The target is an AlpA family transcriptional regulator from Roseobacteraceae.

Target sequence: MPDVPKLISVKETANLLSVSRATLYRIQKRDPRFPEPLHLSPGCVRWRADQISAYIKVLTPAEKCTEAD

Starting minibinder: SNARTEEEIEALLDALFKQAKMLLGKKEARRIANEIKNMIKNREPASGREFERRAKKLLKEKGASQLNELAEDLAEEYAKYIAQ

A model of the two together, with the target as the first chain:
């Protein structure tokens, strides 16, 4: 059982969603369901991997295709 | 002409402003974001590479080079924007 959630970078998050970094920022801005990032310092943005996984699980195939455009 | 590219530019500028605000405060973050927005709106750089160079130069002058990845992302979108 993991004691500490894994934090993933902007690039890793974008890769999990199969989108560019630019599209990831657009999704974050537009979708209130998207997990809030952790700002560890200026220029150091991370997400909890478990929250991103949960977000992906609630997406339908149509929503995933549309957001990835 | 490409609404998706313009939305992505807007989102990247917003992210740049928010992260610059944490580093430099609201006033300087607004100045940086506005200068970059104006370069885009006026199509001042001739290419994505030139845009990236100018944006990174501005960030370095303000002690904000840790935001360079956002300048790179904006440069990619800028190249698409001017190719329309």
């Amino acid at each position: 059982m993991p004691d500490v959630p894994k934090l993933i970078s902007v690039k890793e998050t974008a890769n999990l969603l199969s989108v560019s970094r630019a599209t990831l920022y657009r999704i974050q801005k537009r979708d209130p369901r998207f997990p809030e990032p952790l700002h560890l310092s200026p220029g150091c943005v991370r997400w909890r991997a478990d929250q991103i996984s949960a977000y992906i699980k609630v997406l339908t195939p149509a929503e995933k295709c549309t957001e990835a455009d | 002409s490409n609404a998706r590219t313009e939305e992505e530019i807007e989102a990247l500028l917003d992210a740049l402003f928010k992260q610059a605000k944490m580093l430099l405060g609201k006033k300087e973050a607004r100045r940086i974001a506005n200068e970059i927005k104006n370069m885009i709106k006026n199509r001042e750089p001739a290419s994505g590479r030139e845009f990236e160079r100018r944006a990174k130069k501005l960030l370095k002058e303000k002690g904000a080079s840790q935001l360079n990845e956002l300048a790179e992302d904006l440069a990619e979108e800028y190249a698409k924007y001017i190719a329309q």

All structures and binding effects described here are computed predictions, not measurements.

## Round 1

Binder E7 lies against target R26 and forms a salt bridge with R30, while binder E77 touches target A22. Is E7Q/E77L predicted to be better, worse or a tie?

Result: Worse. Q7 trades the salt bridge for a hydrogen bond, and L77 still touches A22. Losing two negative charges near an arginine-rich helix may be the cost. Only improvements carry forward, so the starting sequence remains the working design.

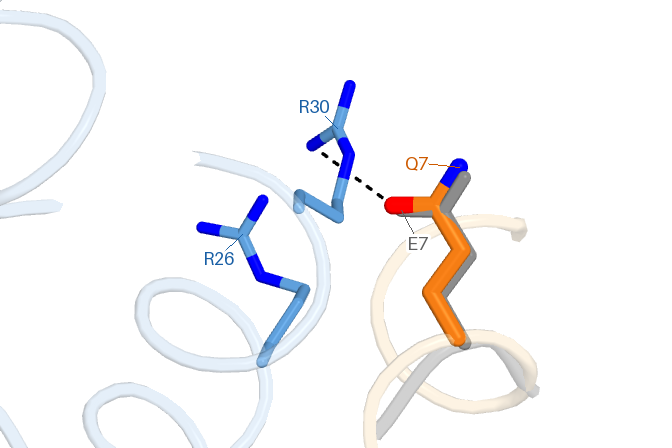
E7Q beside target R26 and R30, with the old side chain gray, the new one orange and target residues blue. In every panel, a dashed line is a polar contact in that particular model; the text follows the consensus of the predictions, so the two can differ.

## Round 2

Binder A15, in helix 1, rests on target Y25, and binder E69, in helix 4, pairs with target R21. Does A15E/E69Q weaken predicted binding?

Result: No, it strengthens it, and both replacements enter the working design. E15 keeps the Y25 contact and adds a hydrogen bond to target H39, while Q69 touches R21 without a salt bridge. The new bond, impossible for an alanine side chain, plausibly helps, though neither replacement is tested alone.

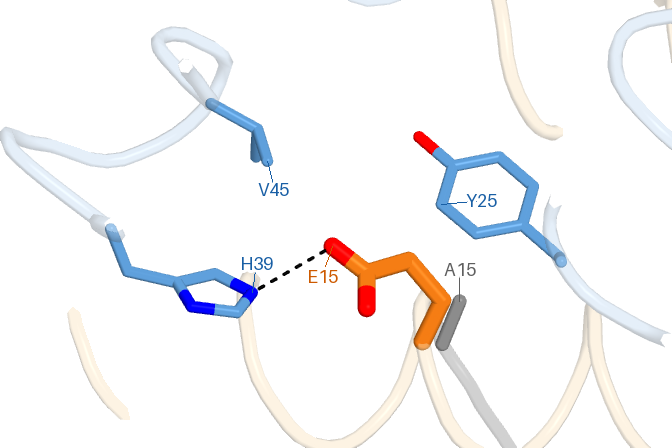
A15E with target Y25, H39 and V45.

## Round 3

Binder L23 touches target P42, and binder D73 forms a salt bridge with target R21. Should L23F/D73E be considered a gain-of-binding variant?

Result: No, it is predicted to lose a great deal of binding. F23 and E73 keep the same partners, so the contacts do not explain the drop.

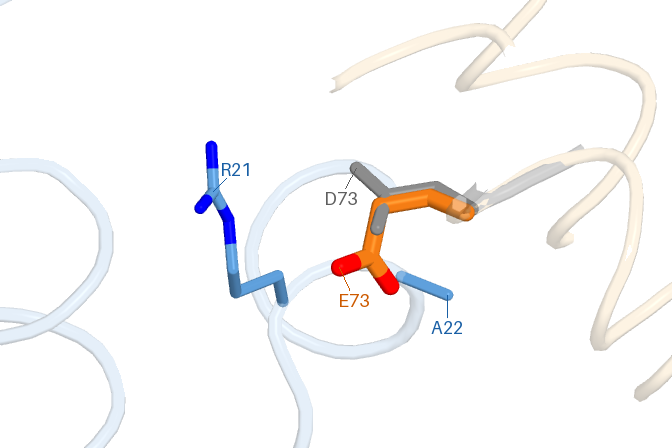
D73E with target R21 and A22.

## Round 4

Binder Q19 hydrogen-bonds to the backbone of target G43, and binder M22 lies against target H39, S41 and P42. Does Q19L/M22R come out better, worse or tied?

Result: Far worse in the prediction, with no reliable placement of the binder. Leucine cannot make the side-chain hydrogen bond, and arginine puts a charge where methionine fitted. Either could unsettle this end of the interface.

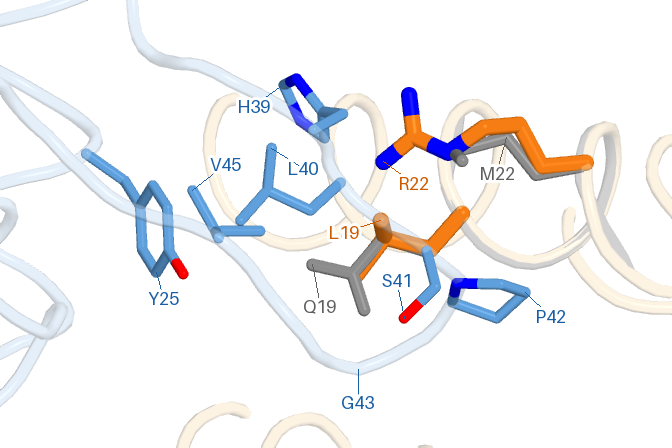
Q19L/M22R laid onto the earlier pose, near target H39, S41, P42 and G43.

## Round 5

Binder E8 touches target A22, hydrogen-bonds to T23 and forms a salt bridge with R26, while binder Q19 bonds to target G43. Does E8L/Q19T weaken binding?

Result: Yes, predicted binding falls sharply. L8 touches A22 and R26 without polar bonds, and T19 meets target P42 instead of G43. The binder shifts, and its E15 loses the bond to target H39. Removing polar anchors at both ends of helix 1 may let it slide.

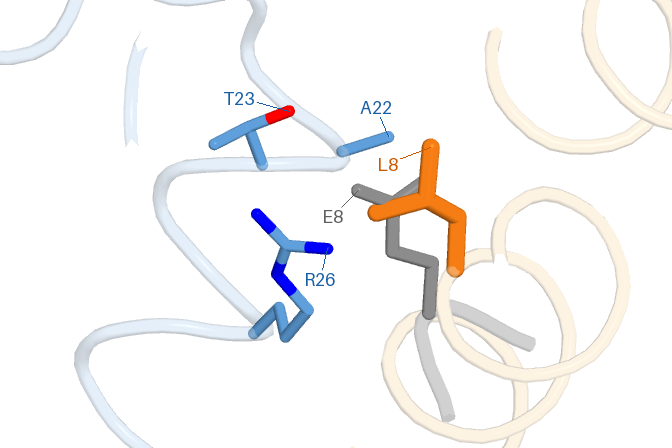
E8L with target A22, T23 and R26.

## Round 6

Binder E8 bonds to target T23 and R26, and binder E15 touches target Y25 and bonds to H39. Is E8N/E15Y expected to gain binding?

Result: No, a large loss is expected. N8 hydrogen-bonds to R26 but leaves T23, and Y15 keeps Y25 without the H39 bond. The salt bridge from binder D14 to target K29 also goes. These lost polar links may matter, but this round cannot separate them.

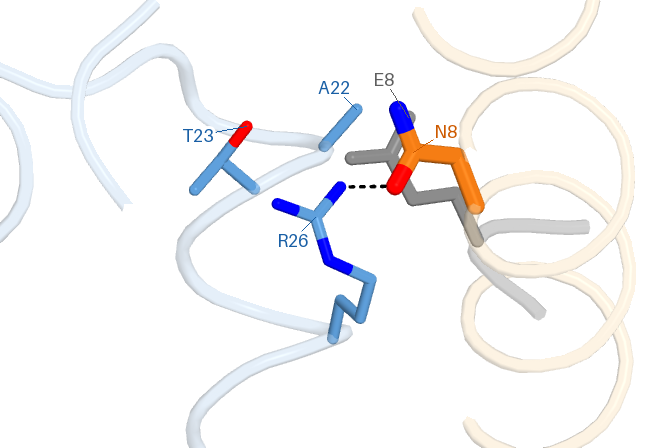
E8N with target A22, T23 and R26.

## Round 7

Binder K18 leans on target H39, and binder E8 holds target T23 and R26. Is E8N/K18H better, worse or a tie?

Result: A predicted tie, so neither replacement stays. H18 still touches H39, and N8 again hydrogen-bonds to R26. Asparagine seems tolerable here, which points to E15Y as the likelier problem in round 6.

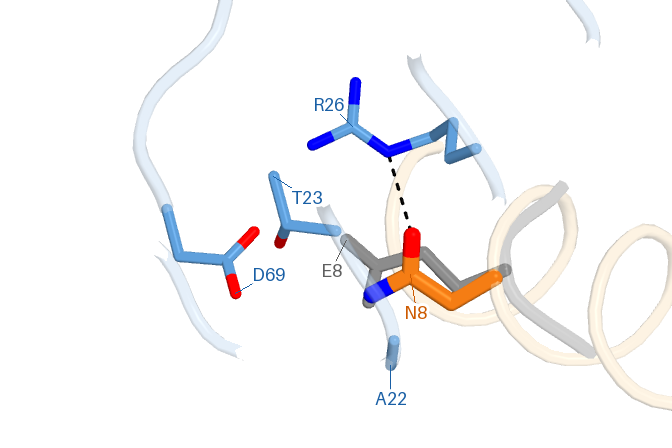
E8N with target A22, T23, R26 and D69.

## Round 8

Binder R4 sits against the like-charged target R26, and binder E10 forms a salt bridge with target K29. Does R4H/E10H weaken binding?

Result: No, modelled binding looks unaffected. H4 stays against R26, while H10 only grazes K29. Relief of repulsion may offset the lost salt bridge, or both effects may be small.

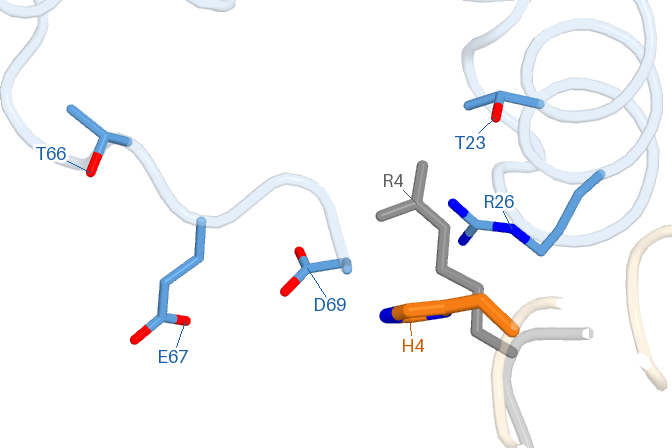
R4H with target T23, R26, E67 and D69.

## Round 9

Binder L12 contacts target A22 and Y25, and binder L23 contacts target P42. Does L12V/L23A count as a gain-of-binding variant?

Result: No, it is predicted to be neutral. V12 reaches only A22, A23 still meets P42, and binder A11 picks up target R26. Neither leucine's full bulk appears essential.

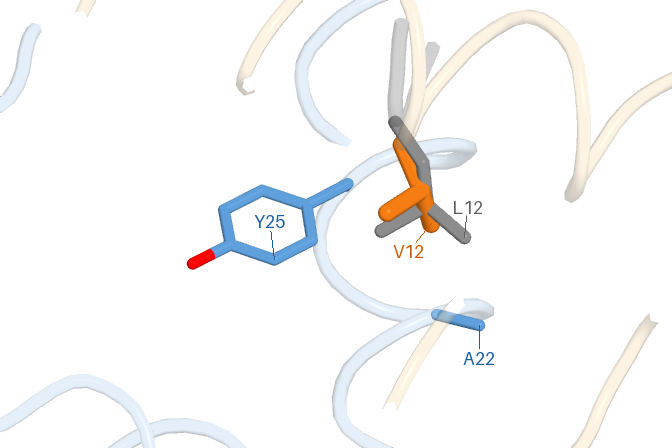
L12V with target A22 and Y25.

## Round 10

In helix 4, binder Q69 and E77 touch target R21 and A22 respectively. How does Q69M/E77L rate: better, worse or tied?

Result: Worse, by prediction, although both contacts persist. E77L also features in round 1, so helix 4 may prefer an acidic side chain here, but the contacts offer no clear explanation.

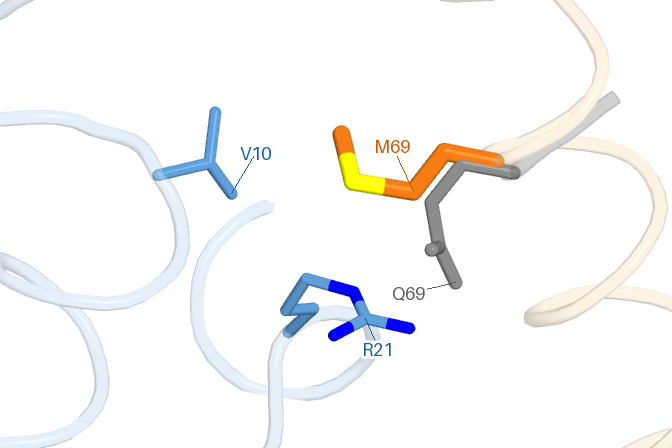
Q69M with target V10 and R21.

## Round 11

Binder R4, in the opening loop, lies close to target R26, and binder L23 rests on target P42. Does R4Y/L23A weaken binding?

Result: No, it is predicted to strengthen it, and both replacements join the working design. Y4 lies against R26 without charge repulsion, and A23 retains P42. Since L23A was part of a tie in round 9, tyrosine is the likelier contributor, though it is never isolated.

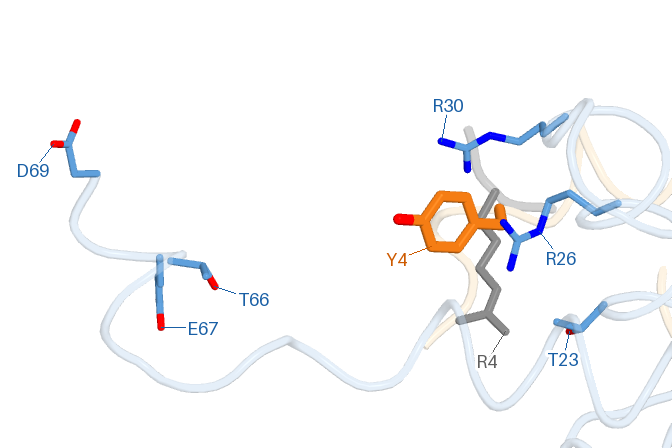
R4Y with target T23, R26 and R30.

## Round 12

Binder E8 bonds to target T23 and R26, and the small binder A11 tucks against target Y25 and K29. Should E8N/A11L be considered a gain?

Result: No, computed binding drops. N8 hydrogen-bonds to R26, and L11 touches R26 and K29 but not Y25. Binder L12, D14 and L70 each lose a target contact, suggesting that leucine props the surfaces apart.

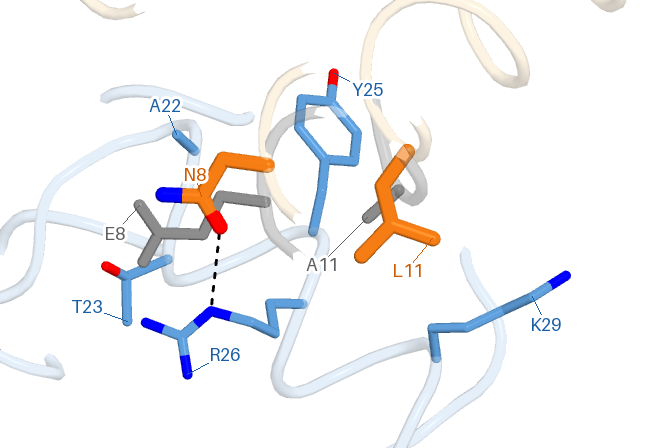
E8N/A11L with target T23, Y25, R26 and K29.

## Round 13

Binder E7 touches target R26 and pairs with R30, while binder M22 covers target H39, S41 and P42. Is E7W/M22Q better, worse or a tie?

Result: Far worse, with a different predicted pose. W7 settles among target V10, L24, Y25, V45 and W47, and Q22 finds no consistent partner. Tryptophan may favor that hydrophobic patch while the loss of methionine loosens the original fit.

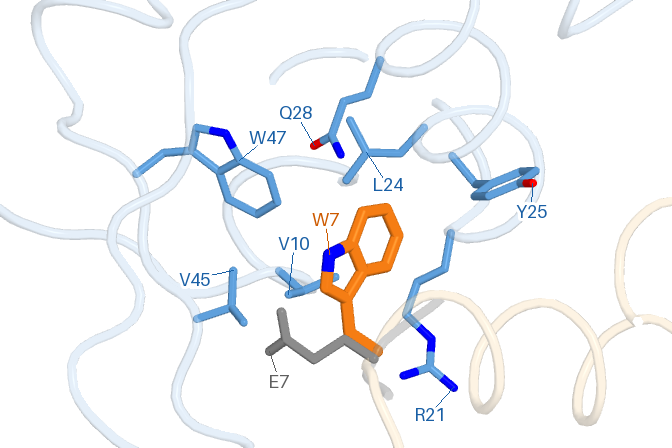
E7W with the old binder laid onto the new pose, near target V10, L24, Y25, V45 and W47.

## Round 14

Binder E8 bonds to target T23 and R26, and binder E15 to target H39. Does E8D/E15Y weaken predicted binding?

Result: Yes, greatly. D8 keeps the R26 salt bridge but misses T23. Y15 touches target Y25 and V45 without bonding to H39, which gains a bond from binder Q19 but loses contact with binder K18. As in round 6, tyrosine seems a poor substitute for E15.

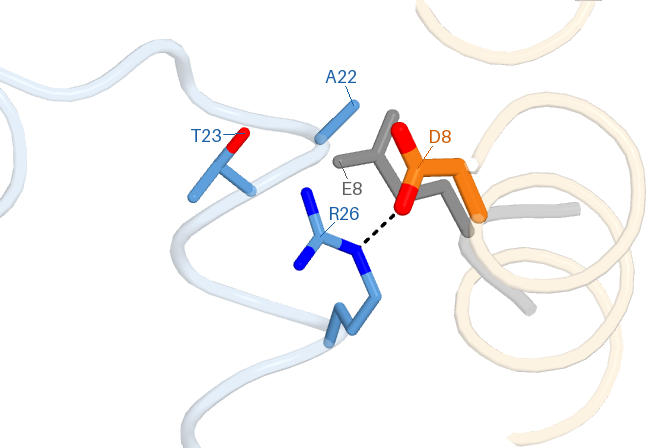
E8D with target A22, T23 and R26.

## Round 15

Binder Y4 rests on target R26, and binder Q19 bonds to the backbone of target G43. Is Y4W/Q19Y a gain-of-binding variant?

Result: No, the predicted loss is large, and no dependable pose emerges. Every variant replacing Q19 fares very poorly, hinting that its backbone bond matters, although W4 may share the blame.

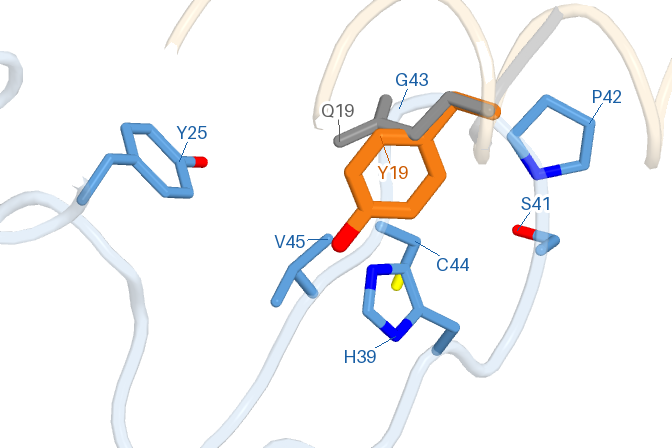
Q19Y laid onto the earlier pose, near target H39, P42 and G43.

## Round 16

Binder E8 spans target A22, T23 and R26, and binder A11 meets target Y25 and K29. Is E8T/A11Y predicted to be better, worse or tied?

Result: Worse. T8 touches only Y25, while Y11 contacts Y25 and hydrogen-bonds to target Q28. New contacts appear elsewhere too, but apparently do not repay the salt bridges lost from binder E8 and D14.

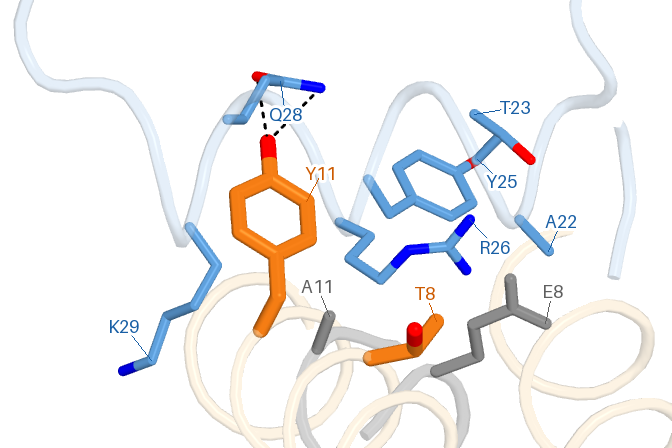
E8T/A11Y with target Y25, R26, Q28 and K29.

## Round 17

Binder E8 and E10 form salt bridges with target R26 and K29 respectively. Does shortening both, with E8D/E10D, weaken binding?

Result: No, predicted binding is about the same. D8 keeps its salt bridge without reaching target T23, and D10 scarcely meets K29. The lost links seem dispensable, which further implicates E15Y in round 14.

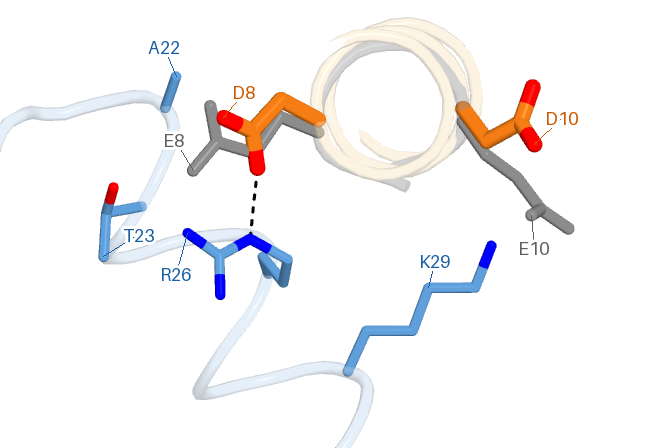
E8D/E10D with target A22, T23, R26 and K29.

## Round 18

Binder A11 sits against target Y25 and K29, and binder D14 forms a salt bridge with that lysine. Should A11V/D14S be considered a gain?

Result: No, it is expected to lose binding. V11 adds contact with target R26, but S14 hardly reaches K29. The missing charge, the added bulk or both could be responsible.

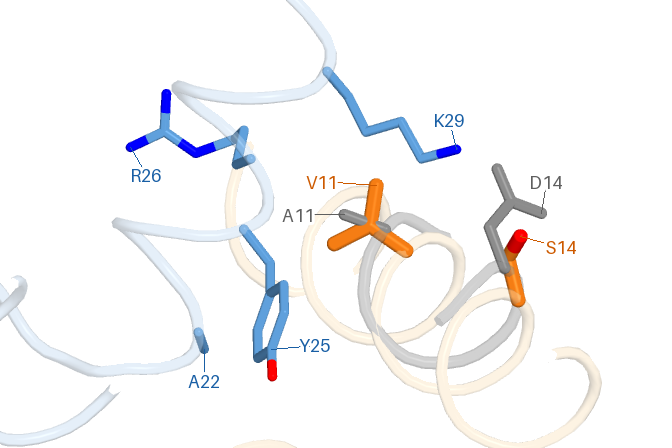
A11V/D14S with target A22, Y25, R26 and K29.

## Which design is best overall?

The working design from round 11 carries R4Y/A15E/L23A/E69Q. It is predicted to bind better than the start, with a confidently modelled interface.

Final sequence: SNAYTEEEIEALLDELFKQAKMALGKKEARRIANEIKNMIKNREPASGREFERRAKKLLKEKGASQLNQLAEDLAEEYAKYIAQ

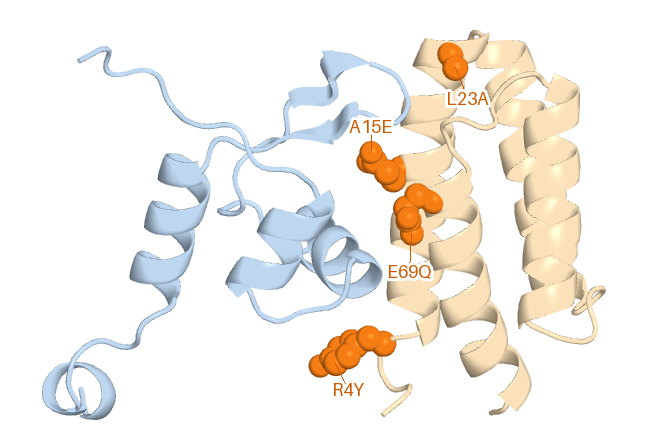
The final complex, with the target pale blue, the binder pale orange and side chains that differ from the start as orange spheres.

## What does this target want from a binder?

The predictions favor a helix that reaches from the target's basic patch (R26, K29 and R30) across Y25 to the stretch from H39 to G43. At that far end, they favor binder E15 and Q19 as hydrogen-bonding partners and M22 as a flexible nonpolar contact. Every variant replacing one of these three fares far worse, though the paired replacements leave individual roles inferred.

Near the basic patch, they favor acidic binder residues at 7, 8 and 14, a small alanine at 11, and tyrosine over arginine at 4. In helix 4, they favor keeping the polar Q69, D73 and E77 opposite target R21 and A22. There appears to be room for aspartate or asparagine at binder position 8, variation at 10, and smaller side chains at 12 and 23.

The changes to avoid are those that recur in predicted losses: added bulk at binder position 11, tyrosine at 15, leucine at 77, and giving up Q19 or M22.